The target is a CENP-V/GFA domain-containing protein from Penicillium.

Target sequence: MSSKVIRGSCVCEKIHYELTGPPITNIICHCDNCRKVTGSVFMANSMYTKENFKITTGEDILKTYDDKPPGSNNTVHRHFCSNCSSPVYTTSSGTPGSENMLTVTAGTMDLGNEAWKPSVEVFCIRRRAFLHPFDGTDKHEQMPQGLVSD

Starting minibinder: NKRLDEIYKEIKEAEEEFGWSYAMFLIIQLYFALEELDKEKSPKKRKEIAKLLDGQFDYAFKYLKKNDKGTLEDKVNKSLVNKLYDEHLKVISQ

Here is the predicted structure of the unmutated complex.
Amino acid sequence: MSSKVIRGSCVCEKIHYELTGPPITNIICHCDNCRKVTGSVFMANSMYTKENFKITTGEDILKTYDDKPPGSNNTVHRHFCSNCSSPVYTTSSGTPGSENMLTVTAGTMDLGNEAWKPSVEVFCIRRRAFLHPFDGTDKHEQMPQGLVSD
Amino acid sequence: NKRLDEIYKEIKEAEEEFGWSYAMFLIIQLYFALEELDKEKSPKKRKEIAKLLDGQFDYAFKYLKKNDKGTLEDKVNKSLVNKLYDEHLKVISQ
Repeated sequence: MSSKVIRGSCVCEKIHYELTGPPITNIICHCDNCRKVTGSVFMANSMYTKENFKITTGEDILKTYDDKPPGSNNTVHRHFCSNCSSPVYTTSSGTPGSENMLTVTAGTMDLGNEAWKPSVEVFCIRRRAFLHPFDGTDKHEQMPQGLVSD
Repeated sequence: NKRLDEIYKEIKEAEEEFGWSYAMFLIIQLYFALEELDKEKSPKKRKEIAKLLDGQFDYAFKYLKKNDKGTLEDKVNKSLVNKLYDEHLKVISQ
């Protein structure tokens, strides 16, 4: 398939980015940190390689929160707009190969209503009871190796 | 590394044919981790990366076995992980 550019932005529109081609995977994470970061019942993310993601506007107002649990080799770097607080993308360090990957907050992507579908659910042990498991997802009770969240 | 380049082409072909899944993510991550190991010149850092990569392969093999439904996609994914693992063994012997 031809590579396609997907655009996205934060709430205040000061940060814009571009994504090239389809994501590696679409993830729903039910963990506590993802729920806190979004203020919601889960976080929805699209995973890309770094070469397929670029900030086109507003890189100077991006700030990073480094989330490193005590005793962990992994640090989750949460990049957000310092003006409007939108969580834009997340990177990680400490795992081989992770430096080439990131996840983009699905809610910031400029997509039609039917364009985004989850492929993976993680931390399903923490899924809020009112939610049914999404059809067709690979489901994991906790965080499988290689994903960026706790 | 010519062998890693060949495997990457196979990964992209599988992605085009089957679409993608968590299994494909694991395969891509293994590829990038192995590329990182192959390029690392520091013996100390190579040993550290290799140890972590052993765990990543163990996880991937267990995942593929647990979720094997016998499809063509499952067979291709197992083949790709095995090819990456064979190359891993060659890289760590250097």

All structures and outcomes here are computed predictions, and none has been checked by experiment.

## Mutant 1

Problem: What does Y22K+A33I+L52T do to the starting design?

Solution: Predicted affinity falls, and the edits are dropped. Binder Tyr22 originally rests against target His140 and Pro144 and hydrogen-bonds to the Gln145 backbone, while binder Ala33 and Leu52 touch target Pro96. The mutant cannot be placed reliably, so its contacts are unknown and no single edit can be blamed.

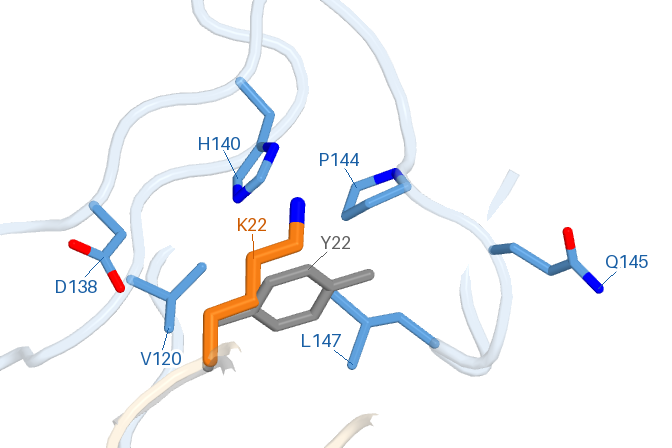
Y22K is overlaid on the earlier pose near target His140, Pro144 and Gln145, with the old side chain gray, the new orange and target residues blue. Each close-up shows one of several predicted models, with close polar atoms joined by dashes; the discussion ignores those that don't recur across predictions.

## Mutant 2

Problem: Does E36S, in the binder's second helix, make a difference?

Solution: Predicted affinity holds steady, so Glu36 stays. Glutamate hydrogen-bonds to the backbone of target Gly97, whereas the shorter serine only grazes Gly97 and Glu99. That bond appears to contribute little.

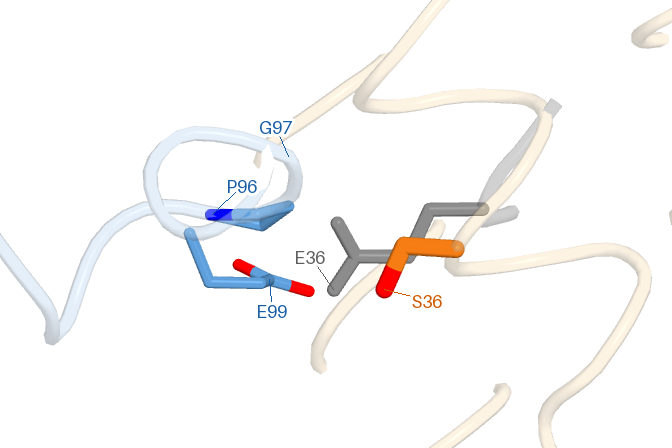
E36S is shown beside target Pro96, Gly97 and Glu99.

## Mutant 3

Problem: How does W20P+I49L, in the binder's loop and third helix, fare?

Solution: Predicted affinity rises, and both edits are kept. Like tryptophan, Pro20 touches target Thr25, but it adds contact with Pro23 and replaces packing against Ser119 with a hydrogen bond from its own backbone. Position 49 still meets target Pro96.

Elsewhere, binder Ser21 forms a backbone-to-backbone hydrogen bond with target Ile24, binder Ile28 settles against that same residue, and binder Tyr8 bonds to target Glu51. Proline may shape the loop to suit the target strand, though neither edit is tested alone.

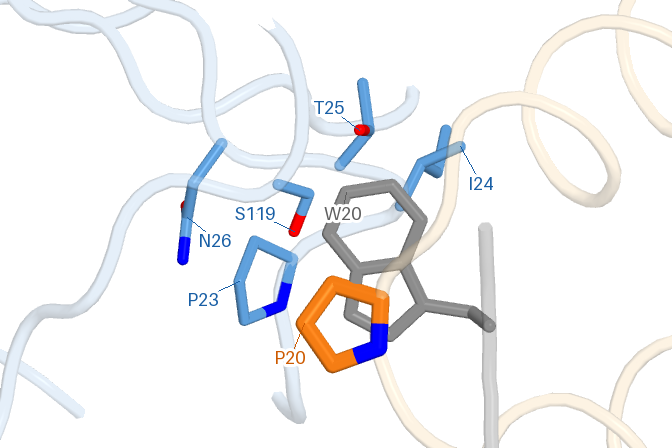
W20P appears with target Pro23, Ile24, Thr25 and Ser119.

## Mutant 4

Problem: What follows when Q56K puts a positive charge in the third helix?

Solution: The edit lowers predicted affinity and is discarded. Binder Gln56 hydrogen-bonds to the backbone of target Pro96, while lysine merely brushes target Gln145 and Gly146. Losing the amide's bond probably outweighs a new contact between binder Glu36 and target Pro96.

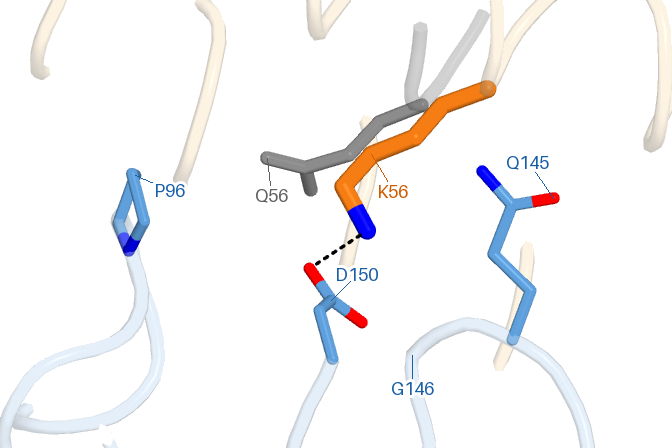
Q56K is drawn with target Pro96, Gln145 and Gly146.

## Mutant 5

Problem: How does the same helix respond to L52Y?

Solution: Predicted affinity rises, making this the best design so far. Leucine touches only target Pro96, whereas tyrosine's broad ring also covers Thr95, plausibly fitting this loop more fully. Binder Tyr22 also gains contact with target Leu147, and binder Gln56 now touches and hydrogen-bonds to target Gln145.

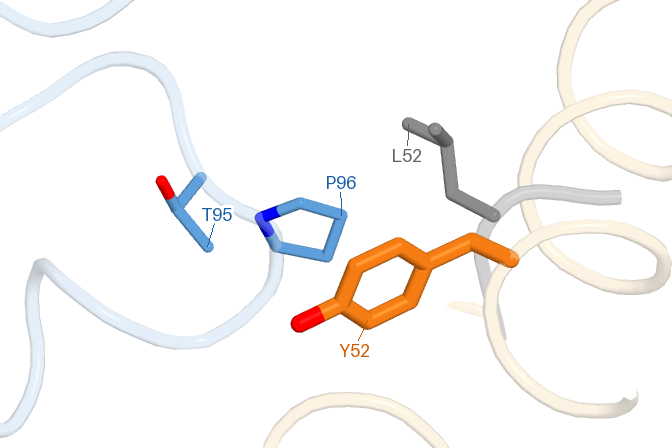
L52Y sits beside target Thr95 and Pro96.

## Mutant 6

Problem: What is the effect of editing three aromatic residues with Y8R+F32L+Y63F?

Solution: Predicted affinity falls sharply, and none is kept. Beforehand, binder Tyr8 and Tyr63 hydrogen-bond to target Glu51 and Asp138, respectively, and binder Phe32 nestles among target Thr49, Gly97, Asn100 and Met101. Removing the ring at 32 or the hydroxyl at 63 could be costly, but the mutant's placement is too uncertain to tell.

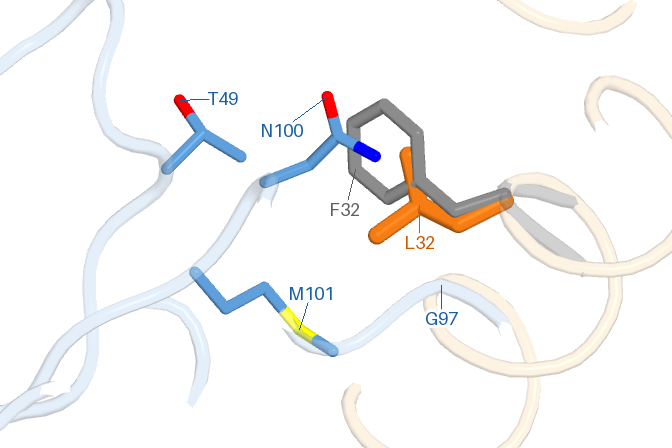
F32L is overlaid on the earlier pose among target Thr49, Gly97, Asn100 and Met101.

## Mutant 7

Problem: What does Y22N+A33L do in the second helix?

Solution: A large fall in predicted affinity rules the pair out. Binder Tyr22 spans target Val120, Asp138, His140, Pro144 and Leu147; asparagine only touches Val120 and hydrogen-bonds to Asp138. Binder Leu33 reaches target Gly97 as well as Pro96, but binder Phe25, Phe32 and Leu49 lose their respective contacts with target Gly146, Gly97 and Pro96. Lost ring coverage, crowding by leucine, or both may be responsible.

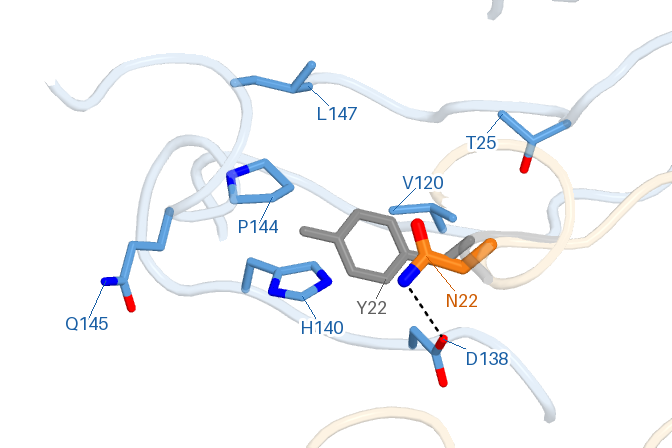
Y22N is shown with target Val120, Asp138, His140 and Pro144.

## Mutant 8

Problem: Does E15N, a shorter, neutral side chain in the first helix, matter?

Solution: Predicted affinity rises greatly, and the edit is carried forward. Glutamate lies against target Pro22, while asparagine hydrogen-bonds to the backbone of target Pro23. An amide probably suits this proline-rich loop better than a charge does, since it can donate to a backbone carbonyl. Meanwhile, binder Tyr8 adds packing against target Glu51, and binder Tyr22 loses target Leu147.

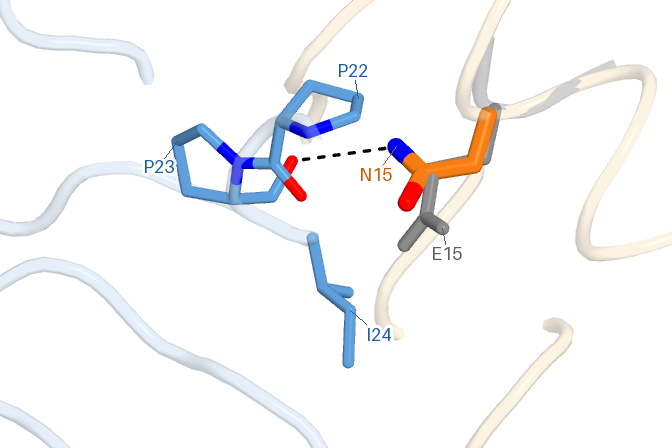
E15N appears next to target Pro22, Pro23 and Ile24.

## Mutant 9

Problem: How does the second helix take Q29R?

Solution: Predicted affinity is about the same, so the edit is left out. Glutamine's hydrogen bond to the backbone of target Pro96 gives way to glancing contacts with target Met101 and Gly146. Binder Glu16 also loses its bond to target Ser3. Neither bond seems essential.

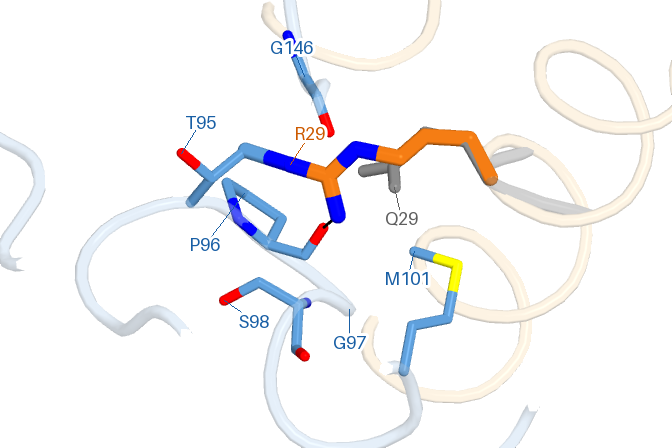
Q29R is drawn near target Pro96, Met101 and Gly146.

## Mutant 10

Problem: What happens when E16D shortens an acid in the first helix?

Solution: Little changes in predicted affinity, and Glu16 remains. Aspartate gives up the hydrogen bond to target Ser3 and only skims Ser3 and Pro22, again suggesting that this bond is dispensable.

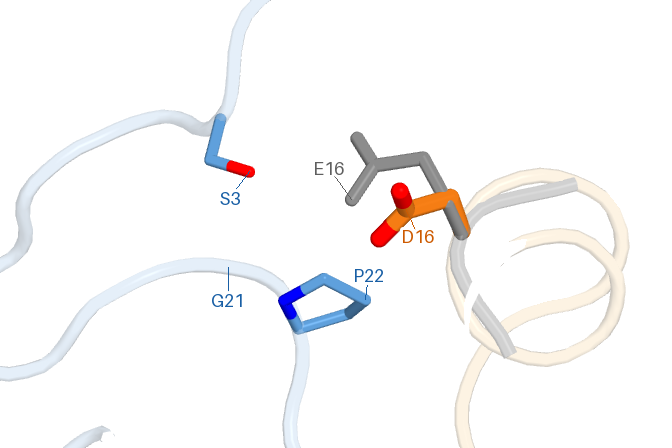
E16D is shown with target Ser3, Gly21 and Pro22.

## Mutant 11

Problem: Where does F25M+I28Y+Q29S, all in the second helix, lead?

Solution: Predicted affinity rises, and all three join the best design so far. Met25 preserves phenylalanine's contacts with target Thr25, Met47, Gly146 and Leu147. The larger Tyr28 keeps target Ile24 and adds Thr49. Ser29 hydrogen-bonds to the target backbone at Gly146 instead of Pro96. Binder Glu16 also trades its bond to target Ser3 for contact with Pro22. Wider coverage of the target's strands may help, but the credit cannot be divided.

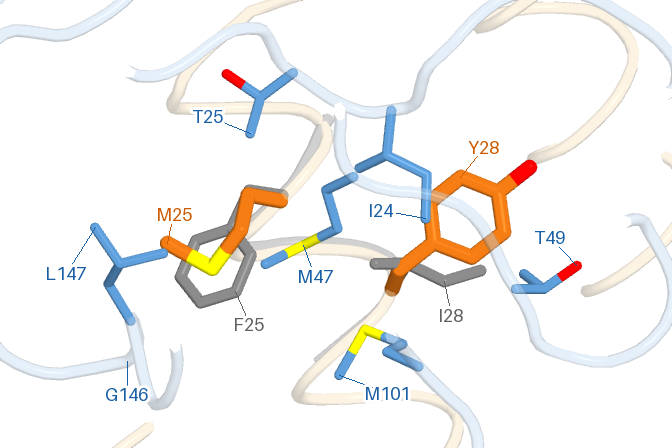
F25M+I28Y appears among target Ile24, Thr25, Met47, Thr49 and Leu147.

## Mutant 12

Problem: What comes of placing branched hydrophobic side chains with N15V+E16L+P20I?

Solution: Predicted affinity falls steeply, and the edits are rejected. Val15 cannot make asparagine's hydrogen bond to target Pro23 and instead touches Pro22, as position 16 still does. Ile20 adds target Ile24 and Ser119 to proline's contacts, yet binder Ser21 loses its backbone bonds to target Ile24 and Thr25, and binder Met24 parts from target Ile24. The extra packing apparently cannot make up for these losses.

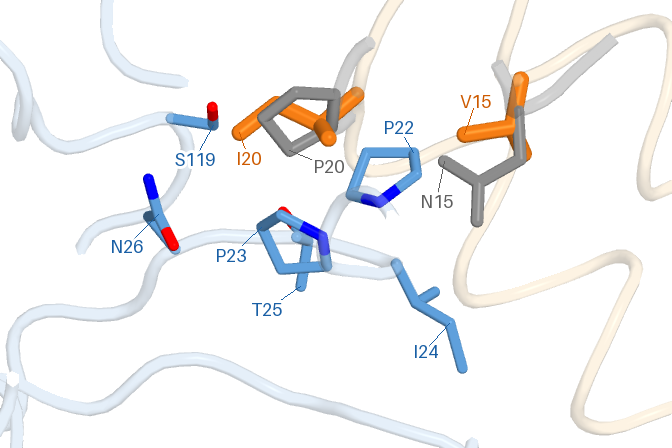
P20I+N15V is shown along target Pro22, Pro23, Ile24 and Thr25.

## Mutant 13

Problem: Does side-chain length count in E36D?

Solution: Predicted affinity stays level, and Glu36 is retained. Aspartate keeps the hydrogen bond to the backbone of target Gly97 but no longer leans on Pro96. As with serine, the position appears tolerant.

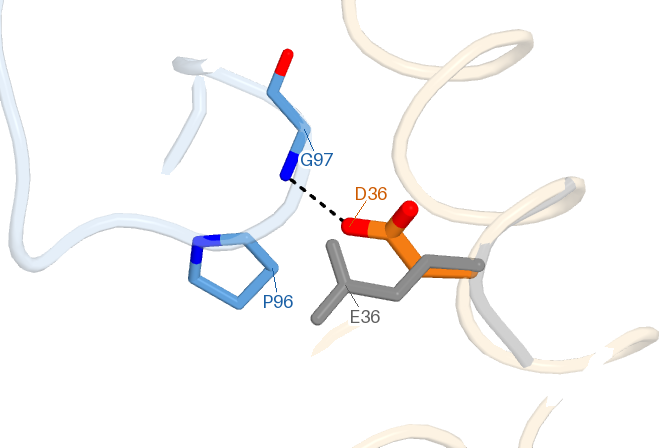
E36D sits beside target Pro96 and Gly97.

## Mutant 14

Problem: What does replacing two tyrosines through Y8T+Y52F do?

Solution: The pair leaves predicted affinity essentially unchanged and is not adopted. Thr8 loses tyrosine's hydrogen bond and packing with target Glu51 and finds no lasting partner. Phe52 touches target Thr95 and Pro96, where tyrosine at this stage touches only Pro96. Unless the edits offset each other, both Tyr8 and the hydroxyl at 52 seem expendable.

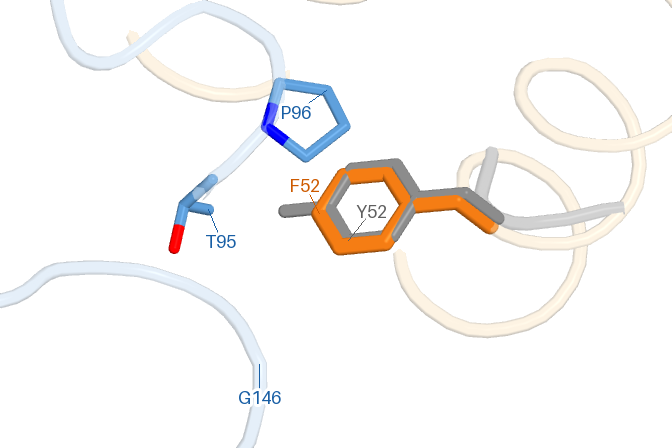
Y52F is drawn with target Thr95, Pro96 and Gly146.

## Mutant 15

Problem: How does P20N+M25L compare with the best design so far?

Solution: The two are about equal in predicted affinity, so neither edit is kept. Proline rests against target Pro23, Thr25 and Asn26; Asn20 hydrogen-bonds with target Pro23, Ile24, Asn26, Lys117 and Ser119. Leu25 retains methionine's contacts. However, binder Ser21 loses its bond to target Thr25, binder Met24 leaves target Ile24, and binder Asn15 shifts its bond from target Pro23 to Pro22. Gains and losses may cancel.

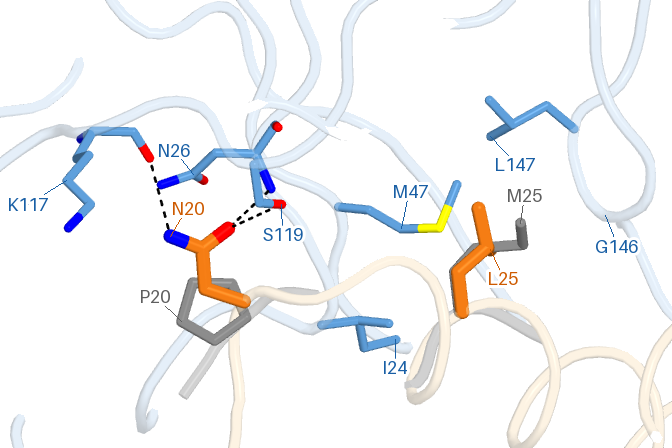
P20N+M25L appears with target Ile24, Asn26, Met47, Lys117 and Ser119.

## What the predictions favor

The best design overall is mutant 11, whose predicted affinity is far above the start's and whose interface is modelled with confidence. It carries E15N+W20P+F25M+I28Y+Q29S+I49L+L52Y.

Final sequence: NKRLDEIYKEIKEANEEFGPSYAMMLIYSLYFALEELDKEKSPKKRKELAKYLDGQFDYAFKYLKKNDKGTLEDKVNKSLVNKLYDEHLKVISQ

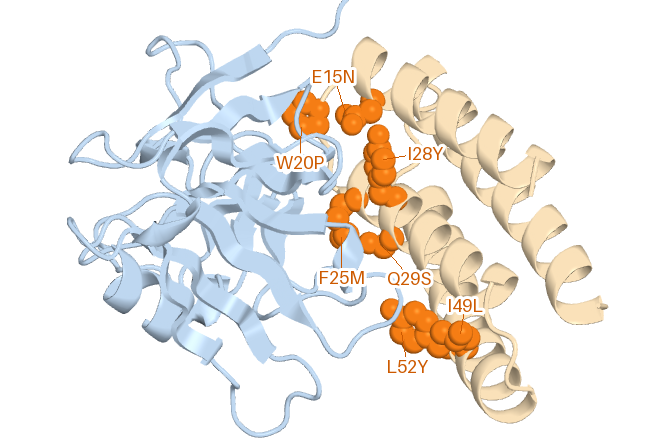
The final complex shows the target in pale blue and the binder in pale orange, with side chains that differ from the start as orange spheres.

Along target Pro22 to Thr25, the predictions favor hydrogen bonds involving the backbone. Binder Asn15 gives the clearest gain, and proline or asparagine at 20 is compatible with pairing binder Ser21 to target Ile24. Near target Pro96 and Gln145, they favor an aromatic ring at binder position 52 and glutamine over lysine at 56.

Combined edits suggest, less firmly, keeping the binder's aromatic Tyr22, Tyr28, Phe32 and Tyr63, a hydrophobic residue at 25 and a small one at 33. Positions 16, 29 and 36 tolerate the single edits tried. The changes to avoid are stripping the rings at 22 and 32, enlarging Ala33, and trading the hydrogen bonds around binder positions 15 to 21 for hydrophobic bulk.